Designing a nanobody against a YigZ family protein

The site on this YigZ family protein from Bacteroidota posed a mixed chemical problem. A binder had to cover aromatic and aliphatic groups on a strand and a helix while accommodating nearby charges of both signs. All structures and binding outcomes here were computed, not measured.

Target sequence: MIDKYKTISSPAEGMYKEKGSKFLAYAYPVTSEQDVKEILETLKKQHHKARHHCYAYVLGKNKEYYRANDAGEPANSAGKPILGQIYAKDITNVLVVVVRYFGGVKLGVGGLINAYKTAAEDALNNAKIVEKDIEKRVRVKCNFNDISMIQNAVAKTAARIKKEHYDKNCNFVIEVSMQKLPTFEKLLSANPNIDYQVIDTDL

Starting nanobody, the first lead: QVQLQESGGGLVQAGGSLRLSCKASGIIFSEYAMTWYRQAPGKERELVALILDDDFTYTVDSVKGRFTISRDNVQNTVYLEMNNLKPEDTAVYYCNAKDIDSNVSYWGQGTQVTVSS

Here is the predicted structure of the unmutated complex.
Amino acid sequence: MIDKYKTISSPAEGMYKEKGSKFLAYAYPVTSEQDVKEILETLKKQHHKARHHCYAYVLGKNKEYYRANDAGEPANSAGKPILGQIYAKDITNVLVVVVRYFGGVKLGVGGLINAYKTAAEDALNNAKIVEKDIEKRVRVKCNFNDISMIQNAVAKTAARIKKEHYDKNCNFVIEVSMQKLPTFEKLLSANPNIDYQVIDTDL
Amino acid sequence: QVQLQESGGGLVQAGGSLRLSCKASGIIFSEYAMTWYRQAPGKERELVALILDDDFTYTVDSVKGRFTISRDNVQNTVYLEMNNLKPEDTAVYYCNAKDIDSNVSYWGQGTQVTVSS
Repeated sequence: MIDKYKTISSPAEGMYKEKGSKFLAYAYPVTSEQDVKEILETLKKQHHKARHHCYAYVLGKNKEYYRANDAGEPANSAGKPILGQIYAKDITNVLVVVVRYFGGVKLGVGGLINAYKTAAEDALNNAKIVEKDIEKRVRVKCNFNDISMIQNAVAKTAARIKKEHYDKNCNFVIEVSMQKLPTFEKLLSANPNIDYQVIDTDL
Repeated sequence: QVQLQESGGGLVQAGGSLRLSCKASGIIFSEYAMTWYRQAPGKERELVALILDDDFTYTVDSVKGRFTISRDNVQNTVYLEMNNLKPEDTAVYYCNAKDIDSNVSYWGQGTQVTVSS
């Protein structure tokens, strides 16, 4: 059972230059394709004068969701080299974007492959690789008399309350690591008046 | 029409070896990333090994050093060499071909691998 994954802790940058061309690499932690879309839109706006915003990403605890894009470069000359560097670092939940500014001398397909690989590698080498727990979300509904039991379960499992809402009942959205989820459920199940539902947040 | 046909599965004793093959037709094979997945009974399908093109492979930690992925672009075939097999490797193994730019992928029917203790 996989309960942890490796990723980067924060955005990082890299660069490669050859024959006047400049390859600017940006590595980002991401948890969804929506995150990827927003970052790409931002970088395309920031680098609107560049013709190529090539990228790759890997998502999922098993690194099972992956994509690359050559963004107008020759087929497999940019996206695949970038993607290869993400897998080489054995990380997931990472987007790498490489923006090229042409320097007047064509590099050829082999030169482009090397440049995109090297720029992506530089960004990832500058990143801090960290290990994170895979977490689940739990929706919890209880009466006001049971709040202390919820707080105790959260404390004992080092969980985090993400949302709380009070009406006739107390309603919580709680994030709990996969390692601690069985313990958290056991603590809540001891009281039949507590209603809870585990929600999958892997993607 | 696109077809992926896995072969080479079977019954083997623990410590044994198998070589899986997946022959592709109906695609420009060299343009596709090829992946082996496996699914044990009652479990989710999981990635085992990936080959992007001639120079890039990835193998998950649980099989690293035991399994090797390779491809033959002339024969339109991807291979999984499986050595030092363990009972926990028992699963149906699936071949996947993906055009990573378009995100279009195709699946084979699977081949059963059973490792007896």

Residues are numbered sequentially along each chain, not by an antibody scheme. All mutations were in the binder.

1. D53E+F56Y altered CDR2, where Asp53 grazed target Lys80 and Phe56 rested on target Gly84. Predicted binding worsened greatly. No reliable complex emerged, so the cause was unclear, although a ring lying against a helix may have little room for an added hydroxyl.

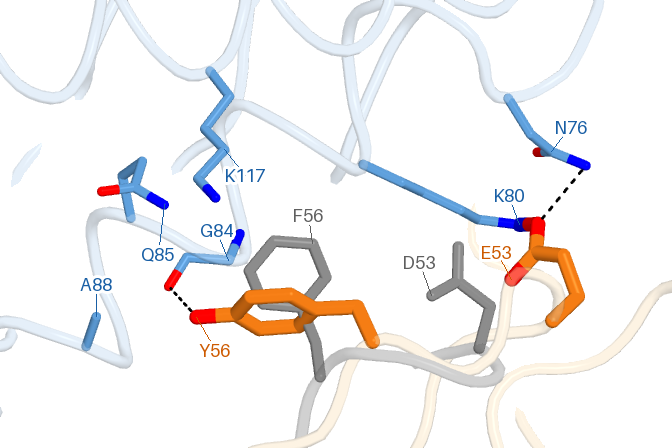
D53E+F56Y near target Lys80 and Gly84, with old side chains gray, new ones orange and target residues blue. In every panel, a dashed line is a polar contact in that particular model; the text counts only contacts that most of the models share.

2. L50F+K98M+I100E replaced three contacting residues. Leu50 touched target Tyr66 and Tyr87, Lys98 hydrogen-bonded to the Tyr66 backbone, and Ile100 lay against target Tyr66, Ala68 and Lys80. The variant was predicted to perform far worse than the current lead. Its placement was uncertain; burying a carboxylate at position 100 was one plausible cost.

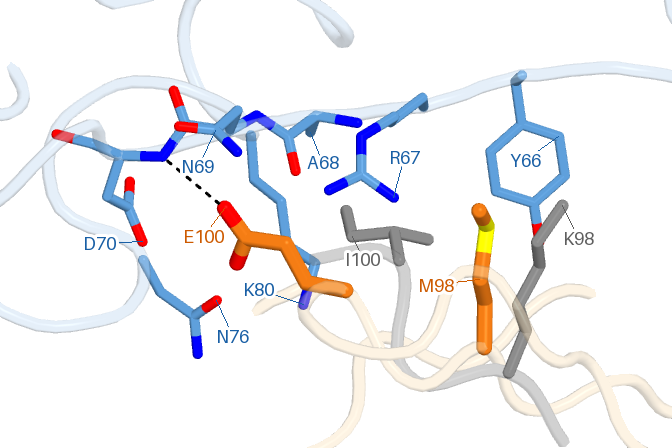
K98M+I100E near target Tyr66, Ala68 and Lys80.

3. Y32F+A33Y changed CDR1, where Tyr32 had no lasting contact and Ala33 brushed target Tyr66. The current lead was expected to remain the better binder. Phe32 stayed uninvolved, while Tyr33 reached target Tyr66, Lys80 and Leu83. Binder Ile100 lost its contact with Lys80, suggesting that the large ring crowded a neighbor.

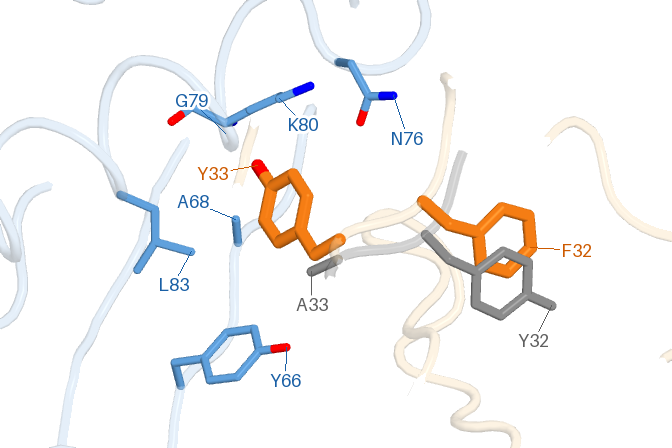
Y32F+A33Y near target Tyr66, Lys80 and Leu83.

4. F56W+I100D enlarged the ring on target Gly84 and charged the residue lying on target Tyr66, Ala68 and Lys80. The pair seemed to hurt modelled binding severely. No dependable pose resulted. Excess bulk, an acid on a largely nonpolar patch, or both could have been responsible.

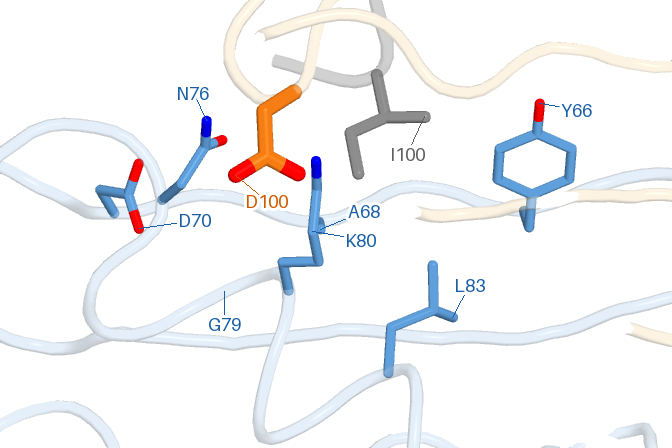
I100D near target Tyr66, Ala68 and Lys80.

5. D53G+K98R removed the side chain grazing target Lys80 and exchanged the base that bonded to the backbone of target Tyr66. The variant was classed as affinity-neutral in prediction, and the lead was retained. Arg98 kept the packing but lost the hydrogen bond, while binder Glu44 gained a salt bridge to target Lys61, perhaps compensating.

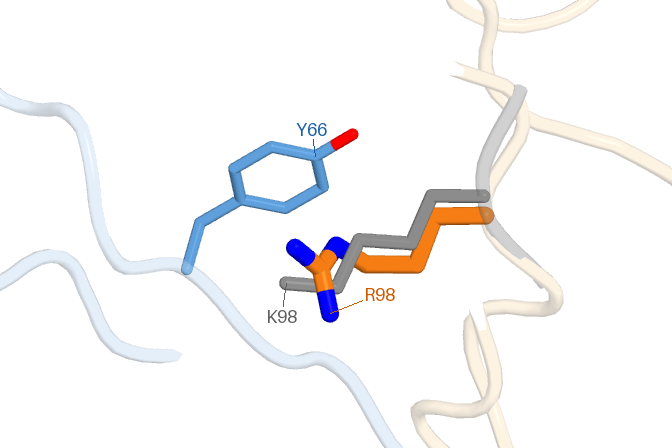
K98R beside target Tyr66.

6. D53N+Y58F+D101N removed two charges and a hydroxyl. Asp53 lay near target Lys80; Tyr58 hydrogen-bonded to target Lys63 and Asp90; Asp101 made a backbone hydrogen bond to target Arg67 but sat near target Asp70, a like charge. Predicted binding held steady, leaving the lead unchanged. Phe58 lost its hydrogen bonds but still packed on target Lys63 and Tyr87, while Asn101 bonded to Asp70 instead of Arg67. Gains and losses may have cancelled.

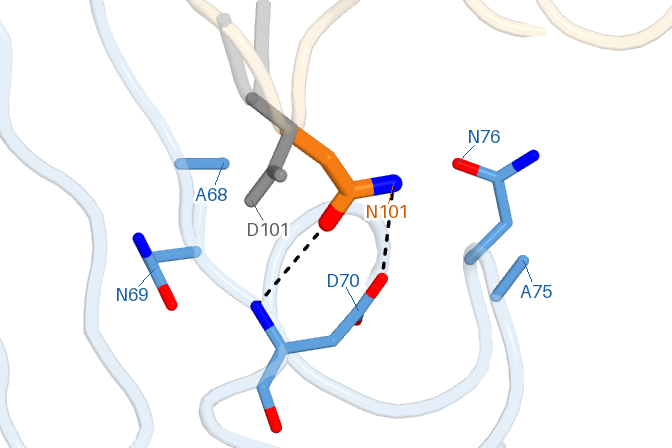
D101N near target Asn69 and Asp70.

7. S30H+D53A+D101S replaced two residues that skimmed target Lys80, along with the acid near target Asp70. The computed performance fell below that of the current lead. Ser101 bonded to Asp70, and the framework gained contacts, but hydrogen bonds to target Arg67, Lys80 and Lys63 disappeared. Those losses probably outweighed the relief of repulsion.

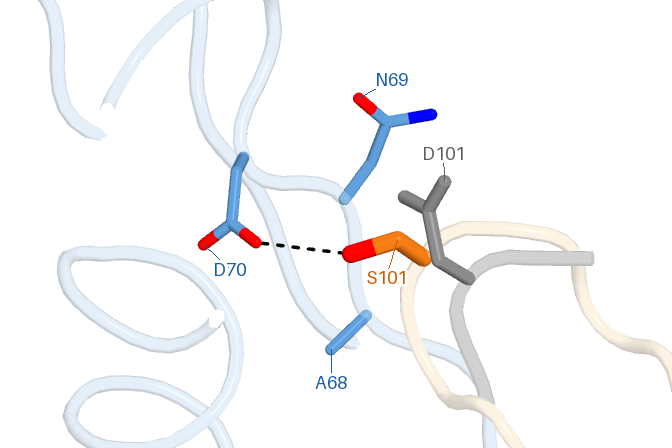
D101S near target Asn69 and Asp70.

8. A33E+L52F+F56S changed Ala33 beside target Tyr66, Phe56 on target Gly84, and Leu52, which touched target Leu83 and made a backbone hydrogen bond to target Lys80. The current lead was predicted to bind far better. The variant could not be placed convincingly. An acid beside Tyr66 or the loss of the ring at 56 might explain this, but no mutation was isolated.

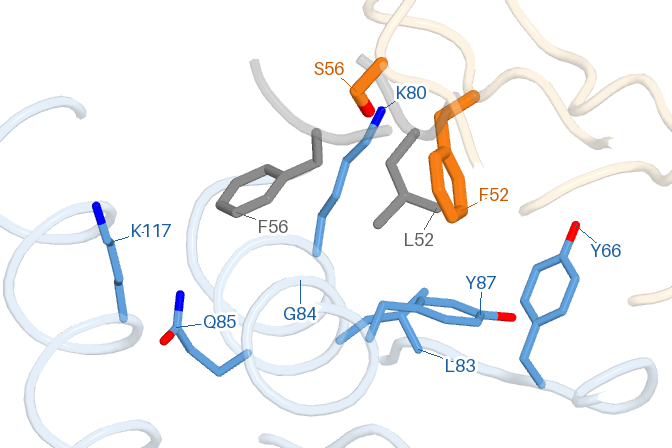
L52F+F56S near target Lys80, Leu83, Gly84 and Tyr87.

9. E31K+Y58D reversed a charge at the fringe of target Asn76 and replaced the ring packed on target Lys63 and Tyr87. The combination appeared very damaging to predicted binding. No credible arrangement was found. Aspartate would have given up the ring's packing and brought negative charge toward target Asp90.

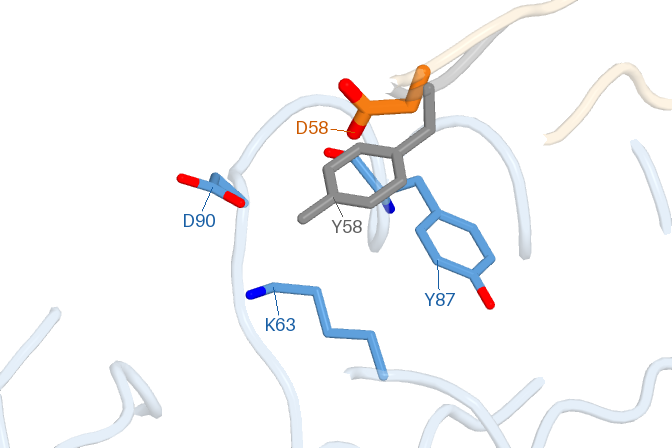
Y58D laid onto the earlier design's pose, with target Lys63, Tyr87 and Asp90.

10. L52P+Y58E+N103D altered the contacts of Leu52 with target Lys80 and Leu83, Tyr58 with target Lys63, Tyr87 and Asp90, and Asn103 with target Arg67. The prediction was strongly affinity-reducing. The binding geometry was unresolved; an acid had again replaced the ring, and proline might have distorted CDR2.

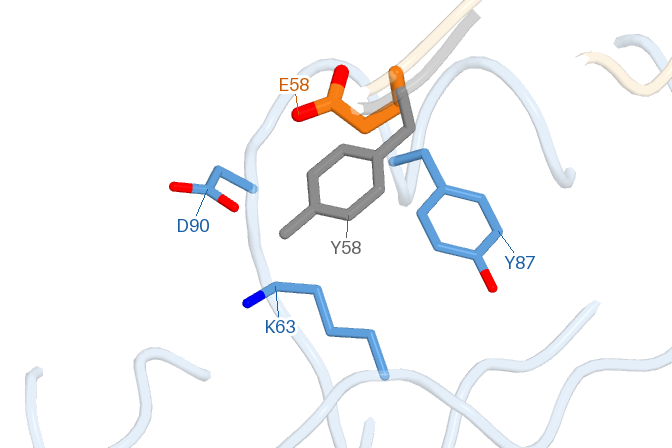
Y58E laid onto the earlier design's pose, with target Lys63, Tyr87 and Asp90.

11. E31R+T35L replaced Glu31, marginally touching target Asn76, and Thr35, hydrogen-bonded to target Tyr66. Computed binding worsened sharply. No trustworthy complex formed. Leucine may have been too bulky beside Tyr66, although the charge reversal at 31, shared with variant 9, could also have mattered.

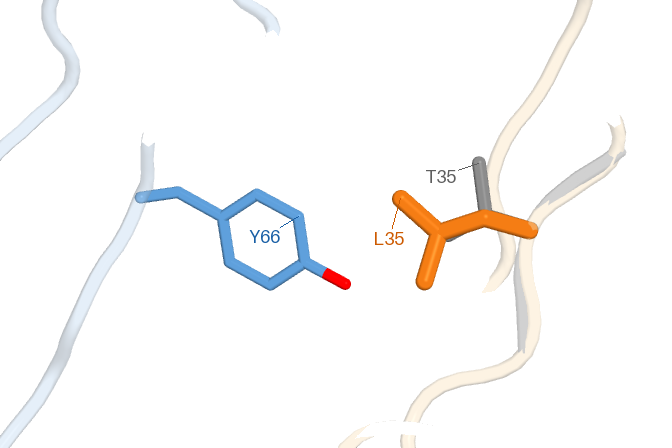
T35L laid onto the earlier design's pose, beside target Tyr66.

12. I100P+D101E changed the CDR3 residues lying on target Tyr66, Ala68 and Lys80 and bonded to target Arg67. This form was predicted to outperform the current lead and replaced it. Pro100 packed on target Tyr66, Arg67, Ala68 and Leu83, Glu101 reached target Asn69, and both made backbone hydrogen bonds with Arg67 and Ala68. Proline probably stiffened the loop in a shape suited to the target strand. The gain came despite the loss of binder Thr35's hydrogen bond and a charge remaining near target Asp70.

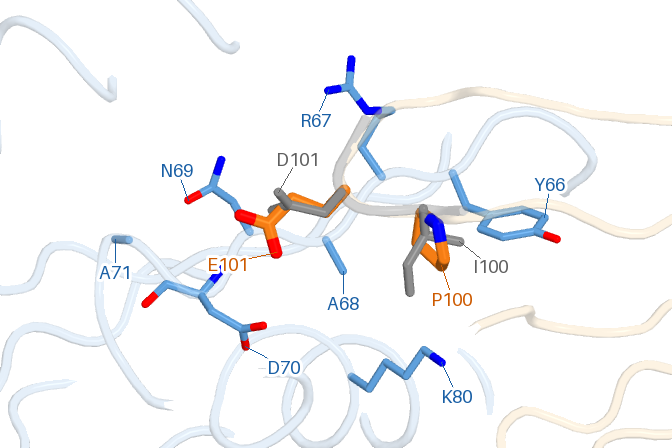
I100P+D101E along target Tyr66, Arg67, Ala68 and Asn69.

13. Y58L+S102D, made on the new lead, replaced the ring against target Lys63, Tyr87 and Asp90 and a serine just reaching target Arg67. The current lead was expected to be much the stronger binder. The variant's pose remained doubtful. Taken with the earlier changes at 58, this suggested that hydrophobicity could not substitute for a flat ring.

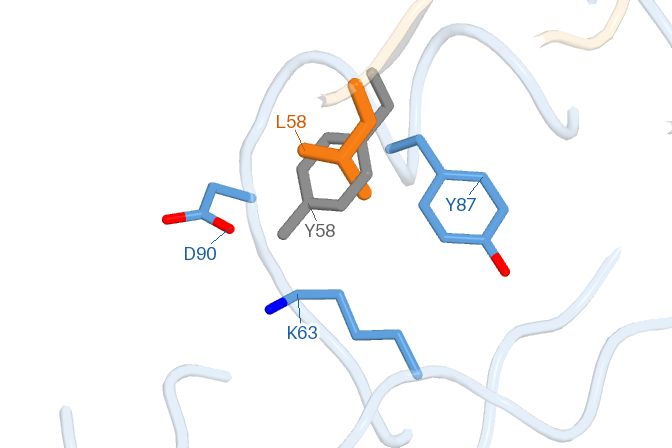
Y58L near target Lys63, Tyr87 and Asp90.

14. K98Y+E101N replaced Lys98, bonded to the backbone of target Tyr66, and Glu101, which engaged target Arg67, Ala68 and Asn69. The pair appeared to weaken modelled binding. Tyr98 packed on Tyr66 and Arg67, and binder Thr35 and Tyr37 regained hydrogen bonds, but Asn101 scarcely met the target and Pro100 lost its hold on Tyr66 and Arg67. CDR3 had probably shifted off the strand.

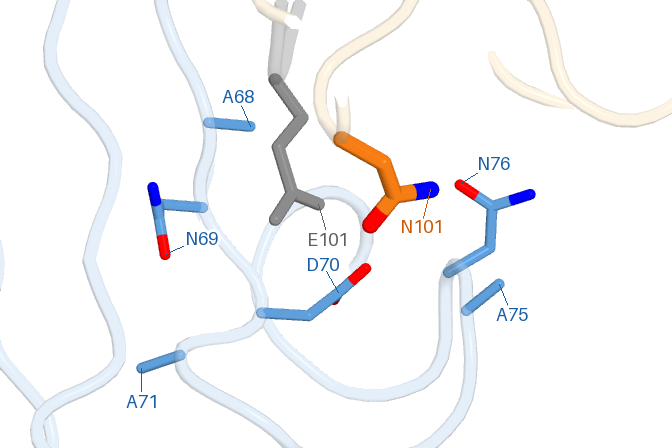
E101N near target Ala68, Asn69 and Asp70.

15. S30T+A33I+L52F enlarged Ser30, at the edge of target Asn76 and Lys80; Ala33, now against target Tyr66; and Leu52, on target Leu83. Predicted to be affinity-enhancing, the variant became the current lead. Thr30 stayed peripheral, Ile33 packed on Tyr66 as binder Leu50 left it, and Phe52 spread across target Lys80, Leu83, Gly84 and Tyr87. Binder Asp53 gained a salt bridge to Lys80. Fuller coverage of the helix probably helped. L52F had also appeared in variant 8, so that result likely reflected its companion mutations or the earlier CDR3.

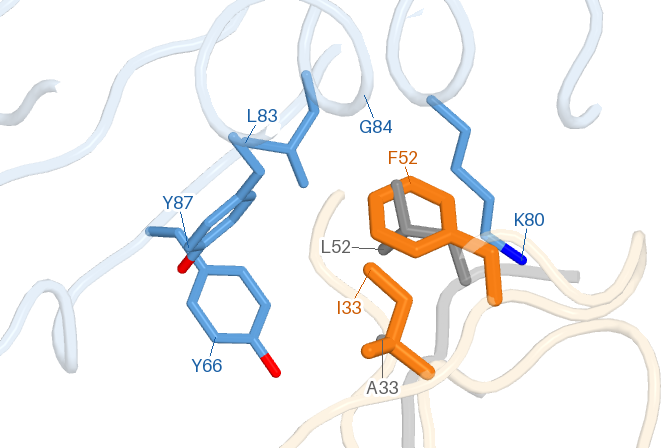
A33I+L52F near target Tyr66, Lys80, Leu83, Gly84 and Tyr87.

16. E31D+D54N+S102T changed Glu31, now making a backbone hydrogen bond to target Lys80; Asp54, without a lasting contact; and Ser102, skimming target Arg67. Predicted binding was essentially unchanged, and the lead stood. The contacts also stayed the same, as might be expected when side chains contribute little.

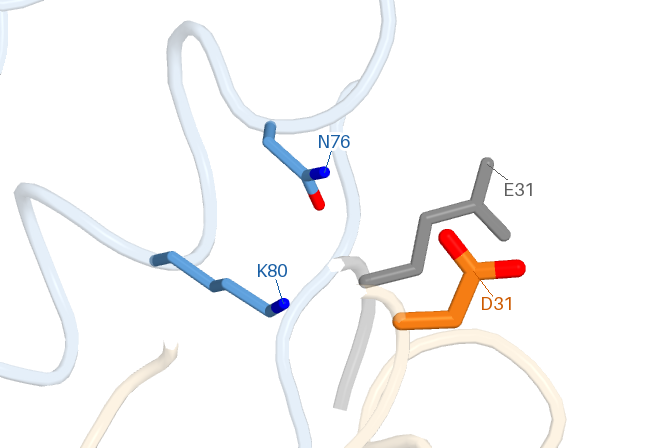
E31D near target Asn76 and Lys80.

The best design was variant 15, carrying S30T+A33I+L52F+I100P+D101E. It was predicted to bind far better than the starting nanobody, with a confidently modelled interface.

Final sequence: QVQLQESGGGLVQAGGSLRLSCKASGIIFTEYIMTWYRQAPGKERELVALIFDDDFTYTVDSVKGRFTISRDNVQNTVYLEMNNLKPEDTAVYYCNAKDPESNVSYWGQGTQVTVSS

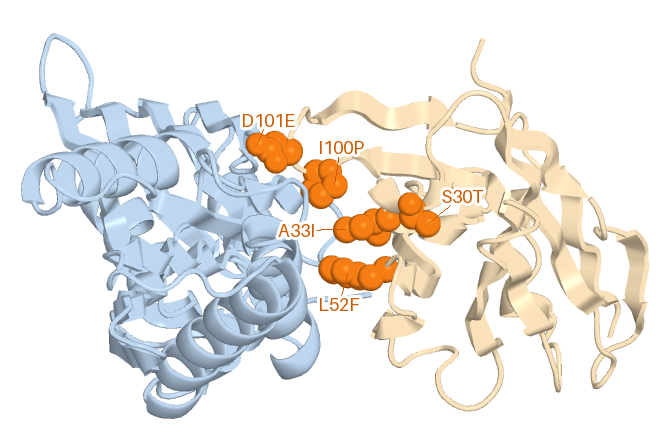
The final complex, with the target pale blue, the binder pale orange and side chains differing from the start as orange spheres.

Overall, the predictions favored nonpolar cover for the target's strand and helix. On the binder, that meant a medium-sized aliphatic residue at 33 against target Tyr66, leucine at 50 against target Tyr87, and phenylalanines at 52 and 56 over the helix from target Lys80 to Ala88. Position 58 called for an aromatic ring, with the hydroxyl apparently optional. In CDR3, they favored proline at 100 with glutamate at 101 along target Arg67 to Asn69, supported by a basic residue at 98. Binder Asp53 supplied a salt bridge to target Lys80.

The predictions disfavored variants with acids at 33, 58 or 100, tyrosine at 33 or 98, bases at 31, leucine at 35, or replacements for Phe56. Because mutations always came in groups, these preferences remain inferences.